Mutating a minibinder against a Clostridium rhodanese-like protein

The starting design is a helical minibinder of 74 residues that rests its first two helices against a rhodanese-like domain-containing protein from Clostridium. All structures and binding effects here are computed rather than measured, so they may be mistaken.

Target sequence: MFNNKNVKNVNADEAYKLINENKNMIILDVRTKGEFESGHIPKAKNIPVQQLSTRIKELEKYKDTPILVHCTSGGRSPSAVKSLVNNNFTQIYHLNRGLMSWKH

Starting design: SEEEENFSNVVEYVRENLKNPDSEDVKLEAQMFFKFYPDKDVRRLIDRIKSPELRRVFRRLFREYLAKKRAAAQ

Modelled complex:
Amino acid sequence: MFNNKNVKNVNADEAYKLINENKNMIILDVRTKGEFESGHIPKAKNIPVQQLSTRIKELEKYKDTPILVHCTSGGRSPSAVKSLVNNNFTQIYHLNRGLMSWKH
Amino acid sequence: SEEEENFSNVVEYVRENLKNPDSEDVKLEAQMFFKFYPDKDVRRLIDRIKSPELRRVFRRLFREYLAKKRAAAQ
């Protein structure tokens, strides 16, 4: 998917461990607002993928902060990861199997 | 490959939602995948879906995606 030193694909167990080990980690949920409101990872921030390019400045202070990016199954989140890469984010963790893989 | 693994996850999601394959959430998940990868690669992946019902759903969603892409290019 991405051959970029700033991006690492992680599974749900790895993501859970990273969240617990990095208390400043940003969890970026790129699903729709309705999906987010129906249930999400605790403390996640929601920016629907179609709005991310116009709302990327909301994340500007987190360019060097670990960010976990996910959607439902991995269909939307690759576009979000590409946007973050293009905007010089340096610690991108991609939950590439999405929230469907989340058992925590 | 990561492309094939990612596609299989999207297919699983659509399969779990076959009662509502035209819901906005389902369409968005599939069609953003189509947008991210080359059309030729997507077509190949869809053709390899073993379930005829799922394959038909994905072909329809891909056809709709291509129509929107063509309209946007005008």

The interface centres on the target loop T72 to G75. From helix 2, binder E29 hydrogen bonds to the loop backbone and to S73, and forms a salt bridge with target R76. Binder L28 and M32 also lean on that arginine, D25 lies beside target E35, and F36 covers target M1, F2, P78, S79 and K82. From helix 1, binder N6 hydrogen bonds to the backbone of target G74, Y13 rests on target T72, S73 and M100, and E2 reaches target M1 and N9.

The first mutant, V10M+Y13E+D25A, is expected to be a much weaker binder than the start, and it cannot be placed reliably on the target. Y13E swaps the ring lying on target T72, S73 and M100 for a charge, while V10M puts a longer side chain where valine only grazed the loop. Lost packing or crowding could be responsible, and the effect of D25A cannot be separated out.

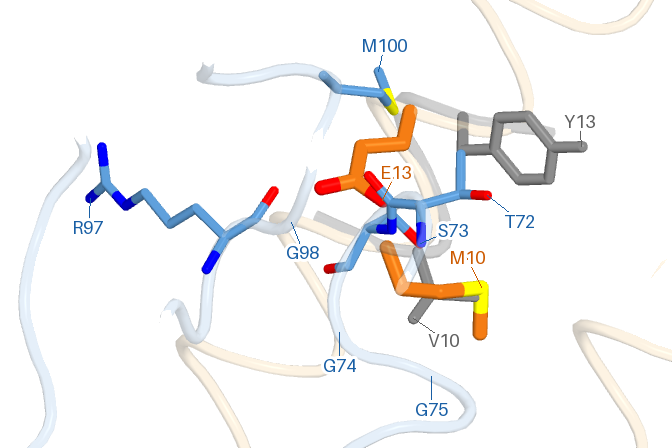
Y13E and V10M laid onto the earlier pose near target T72 to G75 and M100, with old side chains gray, new ones orange and target residues blue. The close-ups each come from a single predicted structure, whose polar contacts are dashed; the text counts only contacts that most of the models share.

N6D+E29S is also predicted to bind far more weakly, with no dependable pose. Serine is probably too short to reproduce the glutamate's bonds to the target loop and R76. Aspartate, meanwhile, lacks the amide that N6 may use to bond to target G74.

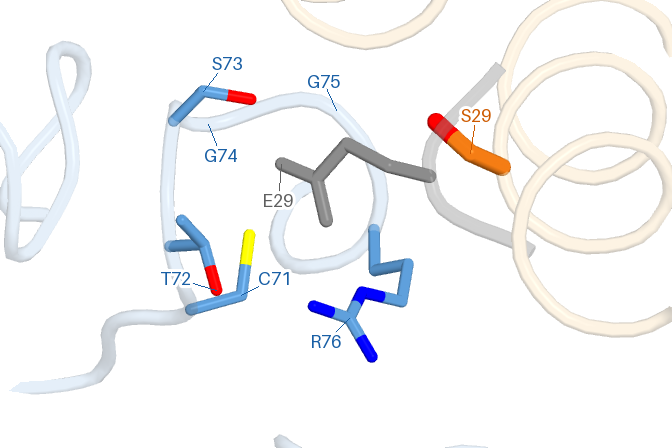
E29S beside target residues C71 to R76.

With D25I+F33M, a stronger binder is expected. Binder D25 held a negative charge close to target E35, and isoleucine keeps the contact without the charge, which plausibly relieves repulsion. Position 33 bonds to target G75 through its backbone, and methionine preserves that. Neither mutation is tested alone, and both go forward in the best design so far.

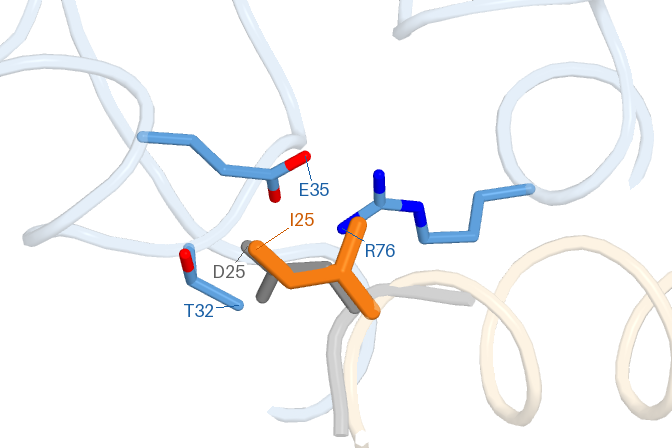
D25I with target T32, E35 and R76.

Adding E2M+M32A+V57I gives a much weaker predicted binder. Methionine at position 2 still touches target N9 but loses the glutamate's hydrogen bonds to it and to target M1. Alanine at 32 keeps contact with target R76 but no longer reaches V49. Either loss could matter, whereas position 57, in helix 4, has no lasting contact with the target.

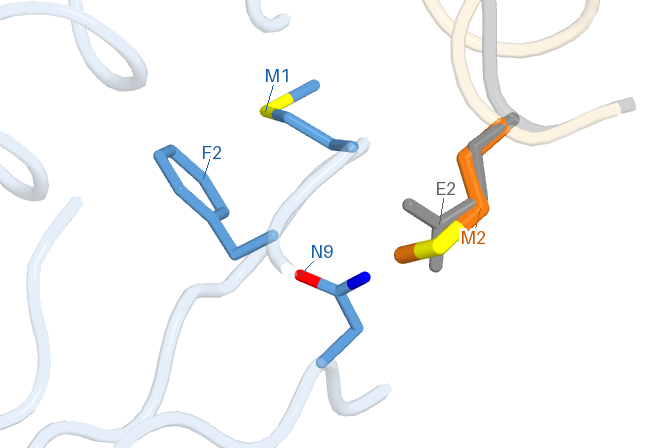
E2M with target M1, F2 and N9.

E3M+N6H+M32A is expected to be a far weaker binder too, and no convincing complex emerges. It replaces the asparagine that touched target M1 and bonded to G74, and trims the methionine lying on target V49 and R76. Binder E3 had no stable contact to lose. Without a pose, what the histidine does is unknown.

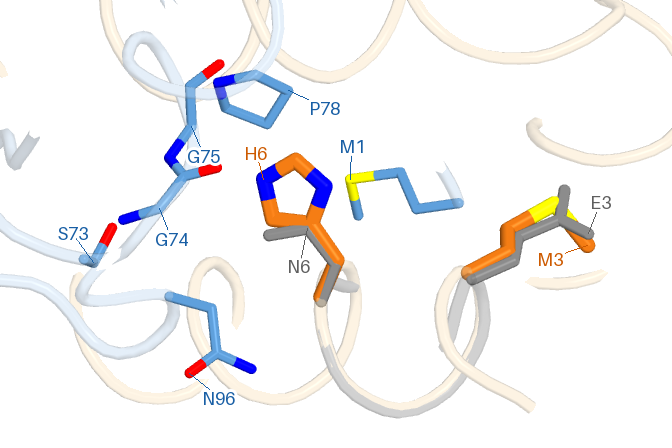
N6H and E3M overlaid on the earlier pose, with target M1, G74, G75 and P78.

For E16R+I25G+L28I, the prediction is a weaker binder. Position 16 still only brushes target M100 and position 28 still sits on target R76, but glycine gives up most of the contact I25 had with target E35. Glycine also tends to destabilize helices. These costs may outweigh the new hydrogen bonds from binder N9 to the backbone of target S73 and R97, and from binder Y13 to target E35.

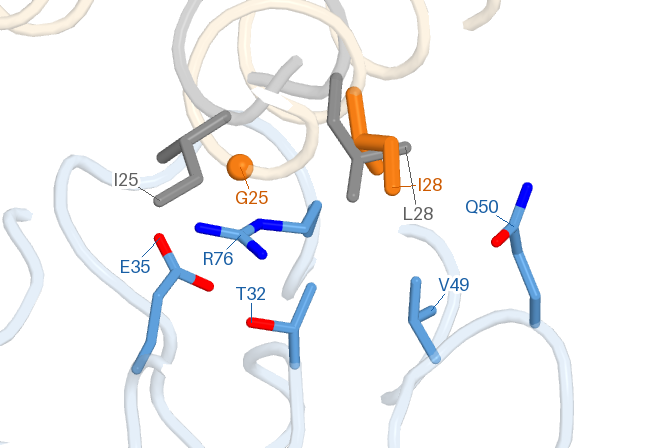
L28I and I25G near target T32, E35, V49, Q50 and R76.

V10T+Y13L+E29Y+Y37M is expected to bind much more weakly, and its placement is uncertain. Binder V10 and Y37 were marginal contacts, so suspicion falls on the other two mutations. Tyrosine at 29 cannot make the salt bridge to target R76 and may be too bulky for the loop, while leucine at 13 offers less flat surface than the ring did.

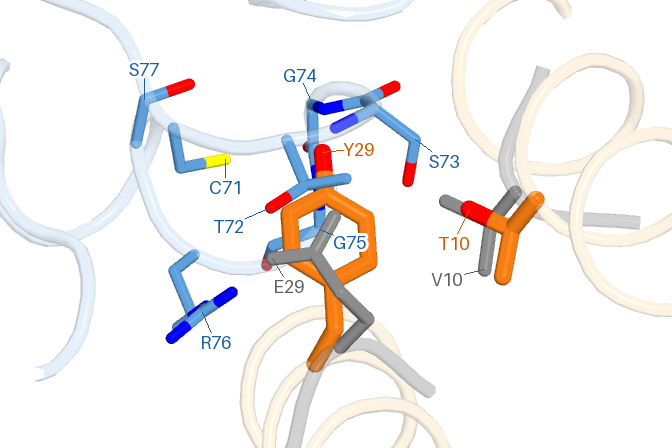
E29Y and V10T superimposed on the earlier pose, along target C71 to S77.

Much weaker binding is also predicted for E2A+N9F+I25H+F36L, which finds no reliable pose. It removes the hydrogen bonding group of binder E2, puts a large ring at the lightly engaged binder N9, and replaces the isoleucine against target E35. It also shrinks F36, which spanned the target's N-terminus and the helix carrying P78. No single cause stands out.

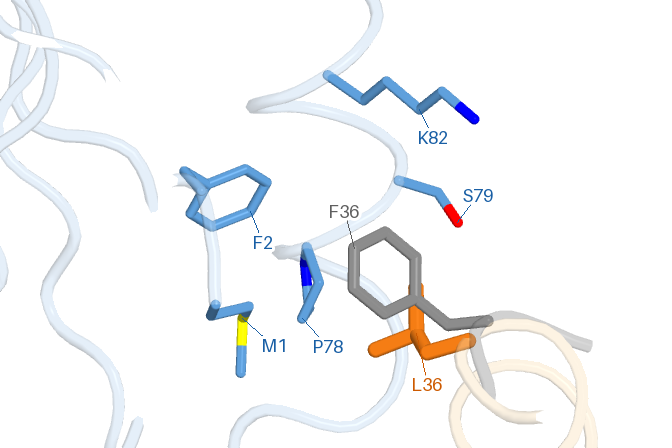
F36L placed on the earlier pose, with target M1, F2, P78, S79 and K82.

The mutant E2D+N9S+E29Y+Y37T comes out as a far weaker predicted binder, again without a settled position. Losing the E29 carboxylate from the target loop is a likely reason, though shortening binder E2 could also disturb its bonds to target M1 and N9. Binder positions 9 and 37 had little contact to give up.

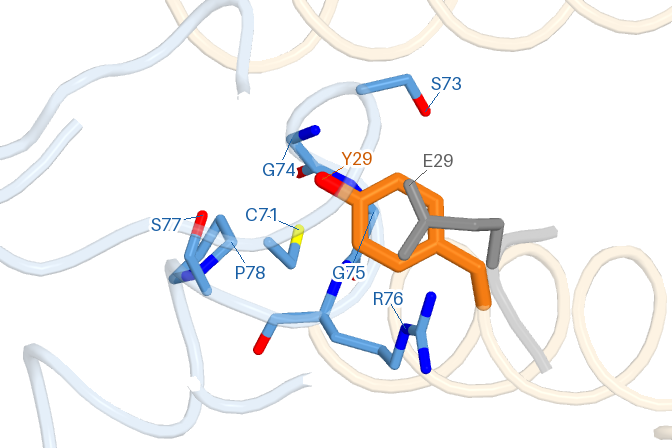
E29Y laid onto the earlier pose beside target C71 and S73 to P78.

N9R+E16Y+M32Q is expected to be a much weaker binder, and no trustworthy pose is found. Two helix 1 residues that only skimmed the target become larger, and the new arginine may be repelled by nearby target R97. Glutamine also puts a polar amide where methionine lay against target V49 and R76.

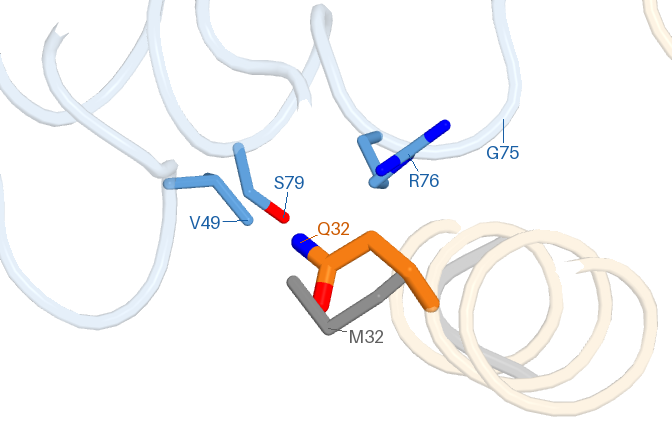
M32Q overlaid on the earlier pose, with target V49, G75, R76 and S79.

With E12L+E16I+L28R+E29L, predicted binding is again far weaker and the binder has no clear seat. Charge offers an explanation: E29L removes the partner of target R76, along with the loop hydrogen bonds, just as L28R brings a positive charge next to that arginine. The other two mutations remove acids near target M100.

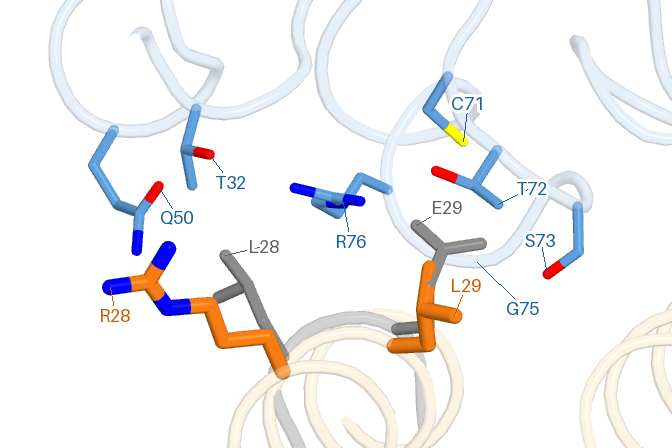
E29L and L28R set on the earlier pose, with target Q50, T72, S73, G75 and R76.

E2Q+Y13P+E16L is likewise expected to be a much weaker binder, with no reliable complex. Proline removes the ring that covered target T72, S73 and M100 and probably distorts helix 1. That seems more disruptive than neutralizing binder E2 or the peripheral E16, although the mutations are not separated.

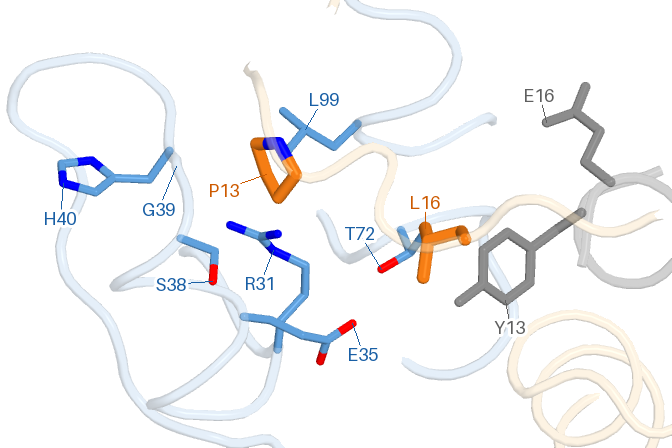
Y13P and E16L superimposed on the earlier pose, near target E35, H40, T72 and L99.

The pair E2M+M32A is predicted to bind far more weakly than the best design so far, so the earlier drop with these mutations did not require V57I. Once more, the hydrogen bonds to target M1 and N9 and the contact with target V49 disappear. New bonds from binder E5 and N9 to target N96 apparently do not compensate.

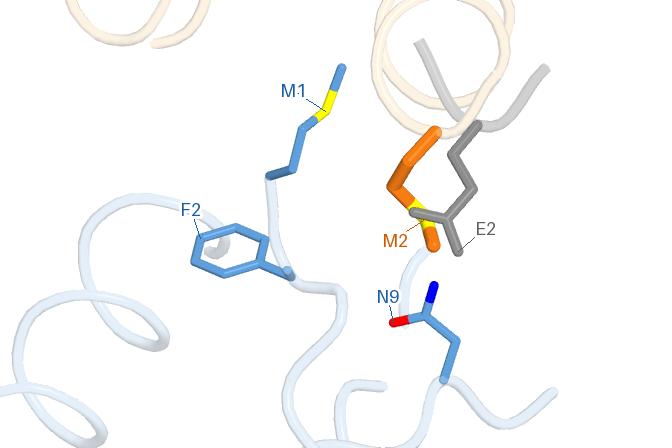
E2M beside target M1, F2 and N9.

E2M+N6H+M32A+K35N is expected to be a stronger binder, and all four mutations enter the best design so far. Histidine at 6 bonds to the backbone of both target G74 and G75 and rests against P78, where asparagine bonded to G74 and touched M1. Binder M2 now lies on target F2, A32 keeps target R76, E5 and N9 bond to target N96, and I25 reaches target T72. The backbone bond from binder M33 to target G75 is lost.

Only N6H+K35N separates this from the previous mutant. Since position 35 makes no lasting contact, histidine is the likelier contributor. However, N6H was also in the much weaker prediction for E3M+N6H+M32A, so any benefit seems to depend on the surrounding sequence.

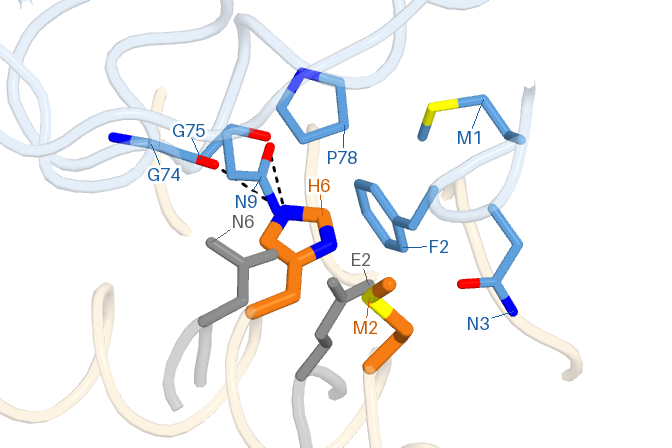
N6H and E2M with target M1, F2, G74, G75 and P78.

On that background, M2N+N9A+E16D+A32Q gives a much weaker predicted binder. Position 2 loses its packing on target F2, and alanine at 9 touches target R97 but cannot keep the bond to the N96 backbone. Position 16 drifts off target M100, while Q32 still meets target R76. Binder M33 regains its bond to target G75, but H6 loses its own, E5 lets go of target N96 and I25 leaves target T72. This suggests a small shift of the whole binder.

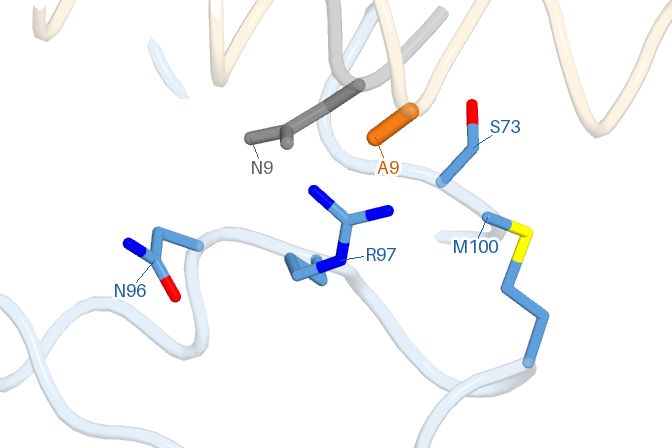
N9A among target S73, N96, R97 and M100.

E3M+E53R+V57I is expected to be a stronger binder, and its mutations are kept. None of these positions, in helices 1 and 4, holds a steady contact with the target before or after, so the contacts do not explain the gain.

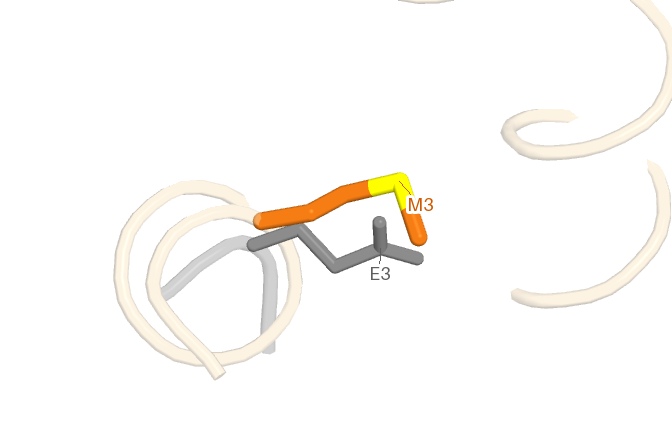
E3M on the binder, with no target residue close enough to be drawn.

That mutant is the best design overall, carrying E2M+E3M+N6H+D25I+M32A+F33M+K35N+E53R+V57I. It is expected to be a much stronger binder than the start, and its interface is modelled with confidence.

Final design: SMMEEHFSNVVEYVRENLKNPDSEIVKLEAQAMFNFYPDKDVRRLIDRIKSPRLRRIFRRLFREYLAKKRAAAQ

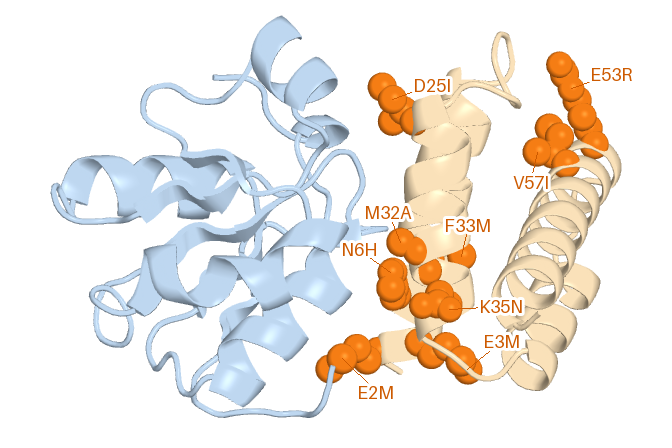
The final complex, with the target pale blue, the binder pale orange and side chains that differ from the start as orange spheres.

For this target, the predictions favor a binder that grips the T72 to G75 loop with polar side chains. Glutamate at binder position 29 bonds to the loop and pairs with target R76, while tyrosine at 13 covers target T72, S73 and M100. Every mutant that replaces either is predicted to bind much more weakly, though always with other mutations present. Histidine at 6 can extend the grip in a suitable background, supported by binder E5 and N9 bonding to target N96 and binder E12 pairing with target R97.

Around that polar centre, the favored side chains are nonpolar: isoleucine at 25 against target E35 and T72, leucine at 28 on target R76, and phenylalanine at 36 on target P78 and S79. Methionine at 2 and alanine at 32 are favored only in the company of N6H+K35N. The predictions suggest avoiding like charges beside target E35, R76 or R97, glycine or proline in the contacting helices, and bulky residues at binder position 9.